Tuning a minibinder against a bacterial GNAT family acetyltransferase

The target is a bacterial acetyltransferase of the GNAT family.

Target sequence: MMAVPLAWLVSAFDGKAHDRTAFSCGSPELDRYLREHASQDIKRDIARVFVAVRPATTTVCGYCSLSATSFQRDELPAEQARKLPRHPVPAVLLGRLAVDCDAQGSGLGEFLLMDAMHRTLLATQVMAVYAMVVDAKDASAAKFYRKYGFIALPNNAQRLFLPMETIRQLQES

Starting minibinder: MTRLERYKAAAQAVADADLARLPEPLRSRVMSTFVLVIPPDEDDPDPRPRFLYAYNLWDPETGRFVLTGYVAPRLR

Predicted structure:
Amino acid sequence: MMAVPLAWLVSAFDGKAHDRTAFSCGSPELDRYLREHASQDIKRDIARVFVAVRPATTTVCGYCSLSATSFQRDELPAEQARKLPRHPVPAVLLGRLAVDCDAQGSGLGEFLLMDAMHRTLLATQVMAVYAMVVDAKDASAAKFYRKYGFIALPNNAQRLFLPMETIRQLQES
Amino acid sequence: MTRLERYKAAAQAVADADLARLPEPLRSRVMSTFVLVIPPDEDDPDPRPRFLYAYNLWDPETGRFVLTGYVAPRLR
């Protein structure tokens, strides 16, 4: 019998349902965020947090956070900026993306990025979003995002954006 | 059709076929399917892309979308 080998379920973080106690991604700051700060950010409407678990488990294998943000058009490369109005440009910040050490190299980071892009696309049904924005912690993270078409800002190589038009193309199939 | 478009079309066909094999109640809860192309790393000796197959589920008990899926083997 050929069964579909589902690897992960991604859903909204629920501190009563999801086990965050053993989460360790190699960044103490990102580990501490999930354990100690995520619930308060959710309660205060500062962020939405989504977690991945393996099927039939509650142990968090990875997470991401989404928040509203904006930027000025002059923060963008000249080609994009020239096409935009002179007022603040709405965006969604993918503020954090972390994968447990035991799950690294499995494709979970890409899966969480896909989840974030899909949720951002759904949000455009009720509010304007020009782009998804990420803050890359280091050069390795920036390389990961560039692999998926994110473009570094001219004045901040660790902040990258992905236009919604590109996200729509990636999700169309 | 470009090589990438052929790979993506083939990957989508696999995802659709796998959808048909999902057990209930998962299959009936699927609202949409997605395929993400994972380009090879610069250091990877295998130039073929990998694919994430994802299923967006509606969970009526919680009133929320749940994304599930897996990384597929490289297509031949």
């Amino acid at each position: 019998m050929m069964a579909v080998p589902l690897a992960w379920l991604v859903s909204a973080f629920d501190g009563k349902a999801h086990d965050r106690t053993a989460f360790s991604c190699g960044s103490p700051e990102l580990d501490r965020y999930l354990r100690e700060h995520a619930s308060q950010d959710i309660k205060r409407d500062i962020a939405r947090v989504f977690v991945a678990v393996r099927p039939a488990t509650t142990t968090v294998c990875g997470y991401c956070s989404l928040s509203a943000t904006s930027f000025q058009r002059d923060e963008l490369p000249a080609e994009q900026a020239r096409k935009l109005p002179r007022h603040p440009v709405p965006a969604v910040l993918l503020g954090r993306l972390a994968v447990d050490c035991d799950a690294q190299g499995s494709g979970l980071g890409e899966f969480l990025l896909m989840d974030a892009m899909h949720r951002t696309l759904l949000a455009t049904q009720v509010m304007a979003v020009y782009a998804m924005v990420v803050d890359a912690k280091d050069a390795s993270a920036a390389k990961f995002y560039r692999k998926y078409g994110f473009i570094a800002l001219p004045n901040n190589a660790q902040r990258l954006f992905l236009p919604m038009e590109t996200i729509r193309q990636l999700q169309e199939s | 059709m470009t090589r990438l478009e052929r790979y993506k079309a083939a990957a989508q066909a696999v995802a659709d076929a796998d959808l048909a094999r999902l057990p209930e109640p998962l299959r009936s809860r699927v609202m949409s399917t997605f395929v993400l192309v994972i380009p090879p790393d610069e250091d990877d000796p295998d130039p073929r892309p990998r694919f994430l197959y994802a299923y967006n589920l509606w969970d009526p008990e919680t009133g929320r979308f749940v994304l599930t899926g897996y990384v597929a083997p490289r297509l031949r």

All structures and binding effects described here are computed predictions, not experimental observations.

The first design substitutes V to E at position 37 and Y to E at position 55 of the binder. It comes out behind the starting sequence in the prediction, so the start remains the reference, the best design so far. Binder Y55 rests against target L6, while V37 only grazes target Y148. The variant cannot be placed reliably on the target. Glutamate is a poor partner for leucine, which may contribute, but either substitution could be responsible.

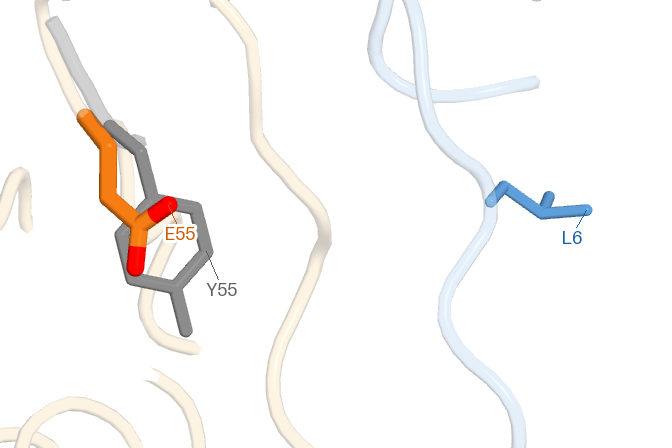
Y to E at binder position 55 beside target L6, with the old side chain gray, the new one orange and target residues blue. Each close-up shows one of several predicted models, with close polar atoms joined by dashes; some don't hold up in repeat predictions, and the text doesn't count them.

The next design has K to T at position 8 and Y to E at position 70. It also comes out behind in the prediction. In the reference, binder K8 hydrogen-bonds to the backbone of target E172, and Y70 lies against target V4, P5 and L6. The variant's binding geometry is uncertain. Threonine probably lacks lysine's reach, and a charge seems ill suited to that nonpolar stretch.

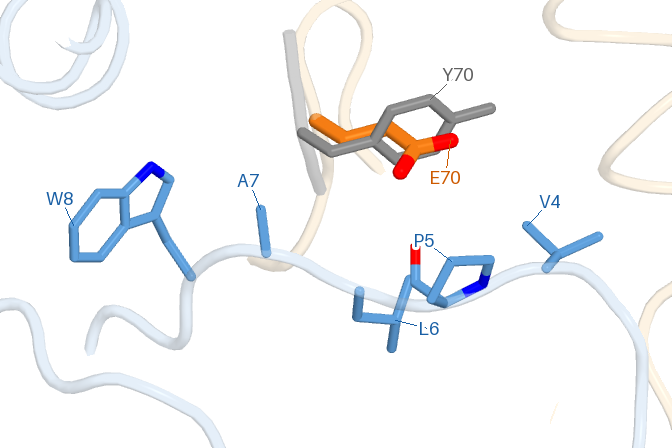
Y to E at binder position 70, with target residues V4 through W8.

With F to M at position 34 and N to F at position 56, the design comes out ahead in the prediction. Binder F34 touches target H118, whereas the flexible M34 also reaches M114 and Q171. Binder F56 gives up asparagine's hydrogen bond to H118 but lies against H118, R119 and L122 on the same target helix. Binder R21 also picks up target V4. Broader coverage of the helix plausibly outweighs the lost bond, though the credit cannot be divided. Both substitutions enter the reference.

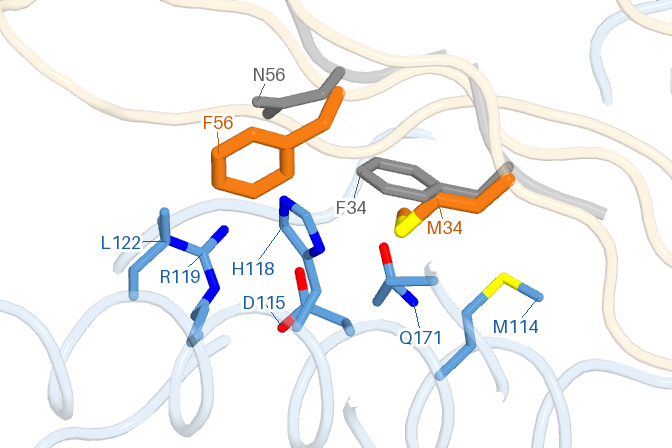
F to M at binder position 34 and N to F at position 56, with target M114, D115, H118, R119, L122 and Q171.

Three substitutions follow: L to A at position 22, Y to H at position 53 and F to R at position 56. The prediction puts this design behind. Binder A22 touches target M2 in place of V4 and L6, and neighboring R21 loses its hold on the target's N-terminus. Position 53 skims target F111 with either side chain. Binder R56 forms a salt bridge with target D115 and a hydrogen bond with H118, but leaves L122 and brings its positive charge close to R119. Repulsion and lost packing may cancel the value of the new polar contacts.

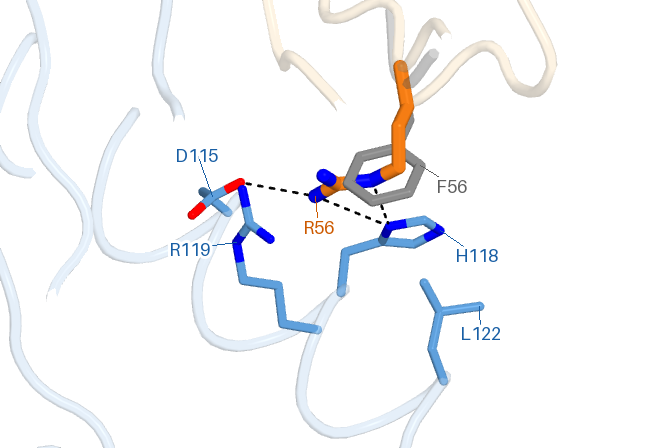
F to R at binder position 56, with target D115, H118, R119 and L122.

Substituting V to L at position 37 and R to Y at position 64 yields a design that comes out behind in the prediction. Binder L37, like valine, scarcely reaches target Y148. Binder R64 touches target A12 and D14, while Y64 keeps only A12, and R21 loses contact with target M2 and V4. Removing a positive charge near the acidic D14 is one possible cost.

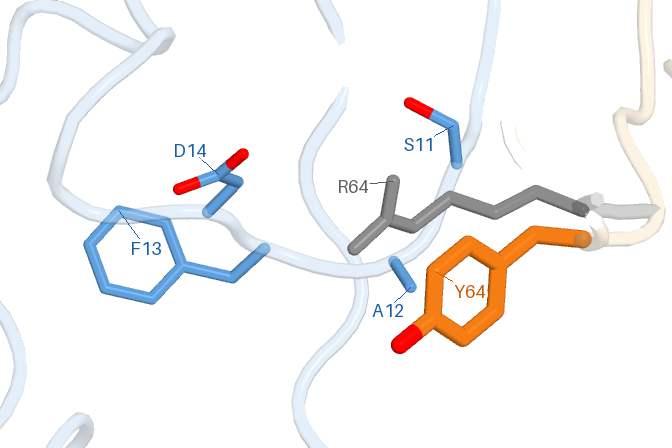
R to Y at binder position 64, with target S11, A12, F13 and D14.

Another design combines M to Y at position 34 with A to L at position 54. It falls far behind in the prediction. In the reference, binder M34 lies against target M114, H118 and Q171, and the small A54 against target F111. No dependable arrangement emerges for the variant. Both side chains grow, so crowding against the target helix is a reasonable guess.

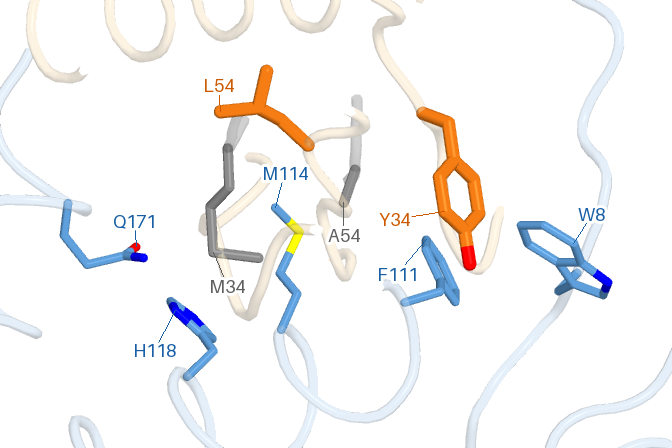
M to Y at binder position 34 and A to L at position 54, laid onto the earlier design's pose, with target W8, F111, M114, H118 and Q171.

D to Q at position 18, together with F to M at position 56, leaves the design behind in the prediction. Binder Q18 hydrogen-bonds to the backbone of target V4, which aspartate simply touches, but binder R21 and L22 both let go of V4. Binder M56 keeps target H118 and R119 and loses L122. Methionine may cover this surface less well than a flat ring, although the changes around V4 could matter as much.

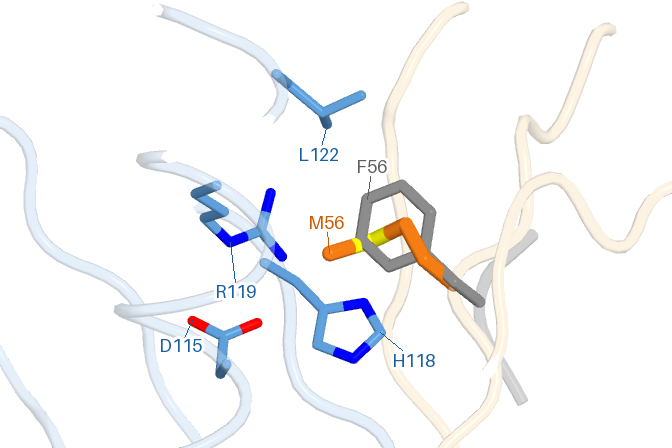
F to M at binder position 56, with target D115, H118, R119 and L122.

The next pair is D to N at position 41 and F to E at position 56. This design comes out far behind in the prediction. Binder D41 forms a salt bridge with target K147, which neutral N41 hardly contacts. Binder E56 hydrogen-bonds to target H118 but loses the ring's packing, and several contacts with the target's N-terminus disappear. Asparagine, arginine and glutamate at position 56 all bond to H118, and all belong to designs that trail the reference, suggesting that this bond matters less than nonpolar coverage.

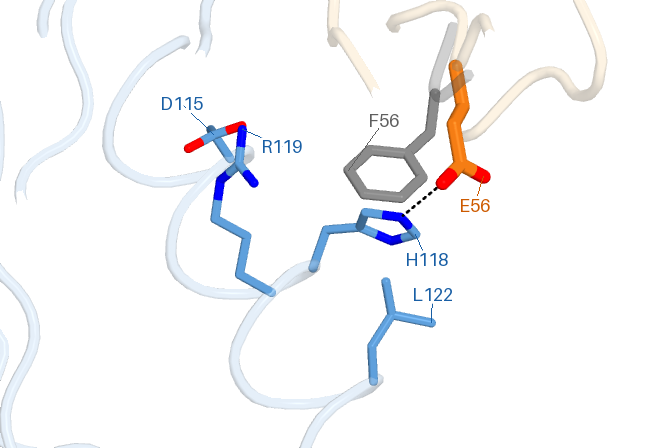
F to E at binder position 56, with target D115, H118, R119 and L122.

With L to F at position 36 and Y to L at position 70, the prediction places the design ahead. Binder F36 keeps leucine's contacts with target M114 and Y148 but drops E110. Binder L70 sits against target P5 and L6, where this reference's tyrosine touches V4. Next door, binder G69 gains a backbone hydrogen bond with target W8, and R64 bonds to the backbone of target A12. The binder's third strand may now pair more snugly with the target's strand, though neither substitution is tested alone. Both are carried forward.

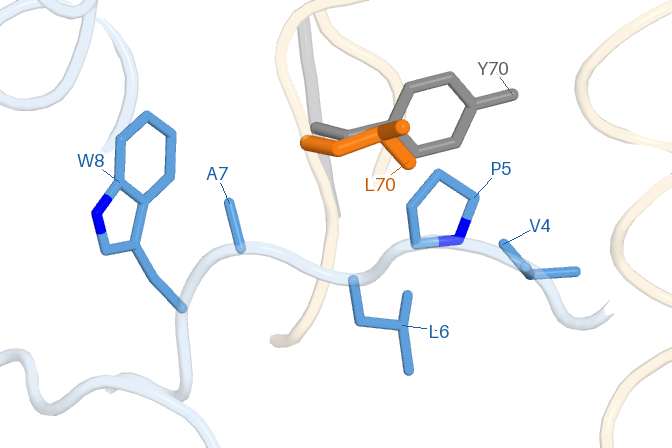
Y to L at binder position 70, with target residues V4 through W8.

A design with A to G at position 54 and V to E at position 66 comes out behind in the prediction. Binder A54 fits against target F111 and M114, which glycine only brushes. Binder E66 keeps valine's contact with target L9 and adds S11, but R64 loses its bond to target A12 and T68 leaves target L9. Deleting the methyl group may leave a gap that nothing fills.

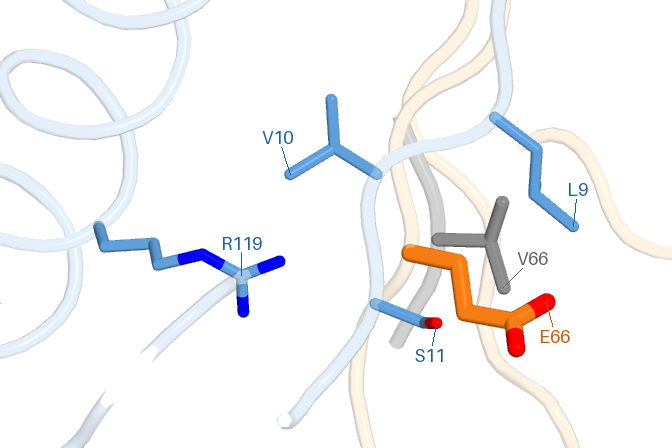
V to E at binder position 66, with target L9, V10, S11 and R119.

Pairing M to G at position 34 with V to E at position 66 sends the design far behind in the prediction. Binder M34 covers target M114 and H118, whereas G34 makes no lasting contact. Binder E66 again touches target L9 and S11. Elsewhere, binder I38, A54 and F56 lose target E110, F111 and L122, respectively, hinting at a looser fit along the helix.

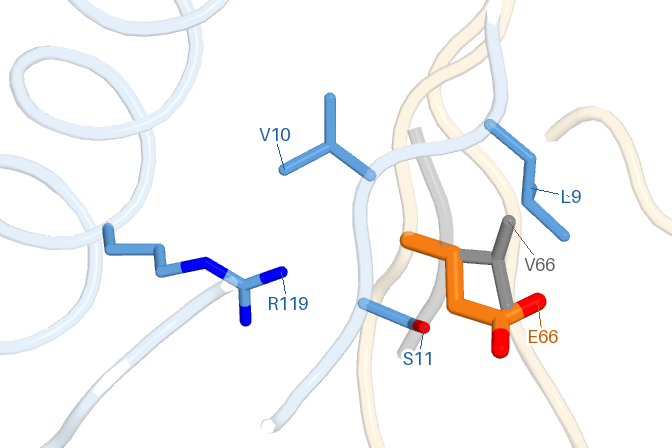
V to E at binder position 66, beside target L9, V10, S11 and R119.

Next come L to W at position 52 and G to M at position 69. The design comes out far behind in the prediction, with no trustworthy placement on the target. In the reference, binder L52 nestles against target E110, F111 and M114, and G69 pairs its backbone with target A7 and W8. Added bulk at either close-fitting site could push the chains apart.

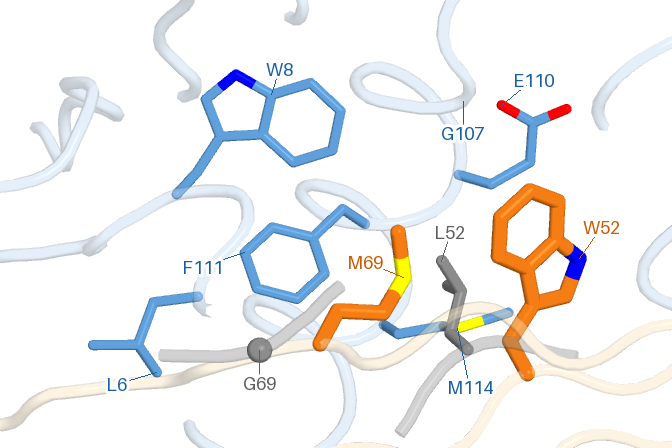
G to M at binder position 69 and L to W at position 52, with target L6, W8, G107, E110, F111 and M114.

The following design brings together M to G at position 34, A to G at position 54 and V to E at position 66. It comes out ahead in the prediction, and all three enter the reference. Both glycines only graze target M114, and binder E66 again touches target L9 and S11. Binder F56 shifts from target L122 onto M114, while binder F65 takes up L122. With E66 present, either glycine alone trails the same reference, so the two depend on each other. Removing both side chains may let the binder settle differently against the helix, though the contacts do not fully explain the gain. The contribution of E66 remains unknown.

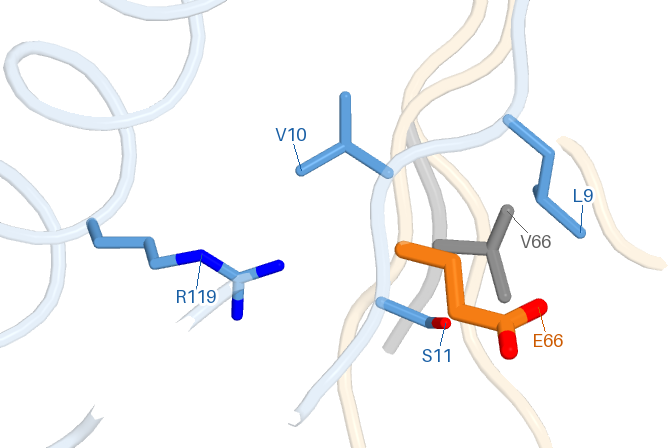
V to E at binder position 66, near target L9, V10, S11 and R119.

F to S at position 36 and I to E at position 38 give a design that is far behind in the prediction. In the reference, binder F36 lies against target E110, M114 and Y148, and I38 against E110. The variant finds no convincing binding mode. Serine would strip away nonpolar packing, and glutamate would put a negative charge beside target E110; either could be costly.

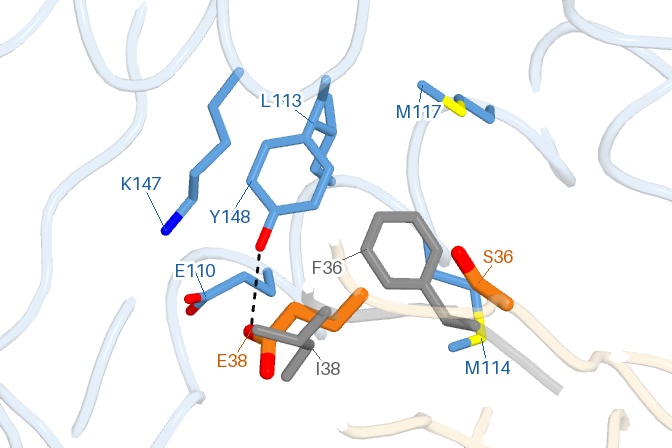
I to E at binder position 38 and F to S at position 36, with target E110, L113, M114, M117, K147 and Y148.

With R to E at position 21 and L to F at position 26, the design comes out behind in the prediction. Binder R21 bonds to the backbone of target M2 and rests on V4, while E21 only skims them. Binder F26 gains packing on target L6 and L9, but K8 loses its bond to target E172 and G69 its bond to target W8. The added nonpolar contact apparently cannot offset these losses.

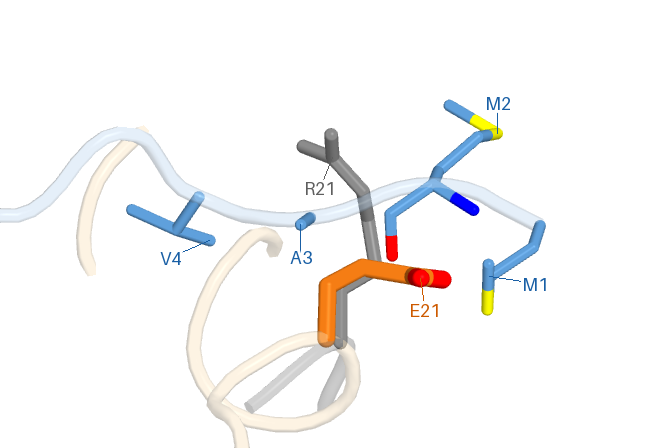
R to E at binder position 21, with target M1, M2, A3 and V4.

The best design overall carries G34, F36, G54, F56, E66 and L70. It comes out far ahead of the start in the prediction, with a confidently modelled interface.

Final sequence: MTRLERYKAAAQAVADADLARLPEPLRSRVMSTGVFVIPPDEDDPDPRPRFLYGYFLWDPETGRFELTGLVAPRLR

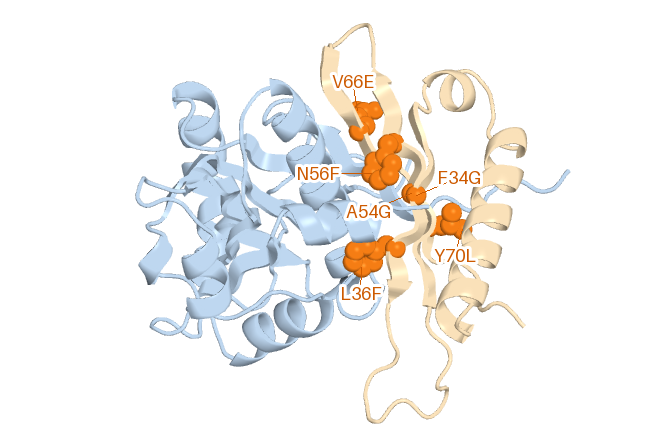
The final complex, with the target pale blue, the binder pale orange and side chains that differ from the start as orange spheres.

The predictions favor a binder that pairs a strand with the target and covers the neighboring helix with nonpolar side chains. Binder L67 and G69 supply backbone bonds to target V10, A7 and W8. Against the helix, the favored choices are leucine at position 52 for target F111, and phenylalanine at positions 36 and 56 for target M114, Y148 and H118. Glycines at positions 34 and 54 are favored as a pair, in the presence of E66. Target V4, P5 and L6 suit the largely nonpolar binder L22, Y55 and L70. Around the edges, the favored design keeps binder D41 for target K147, K8 and R21 for target backbone bonds, and R64 beside target A12.

The predictions disfavor designs with added bulk at binder positions 52, 54 and 69, charge at positions 38, 55, 56 and 70, or a small polar residue at position 36. Because these substitutions always come in combination, each warning is an inference, and each choice is best judged alongside its neighbors.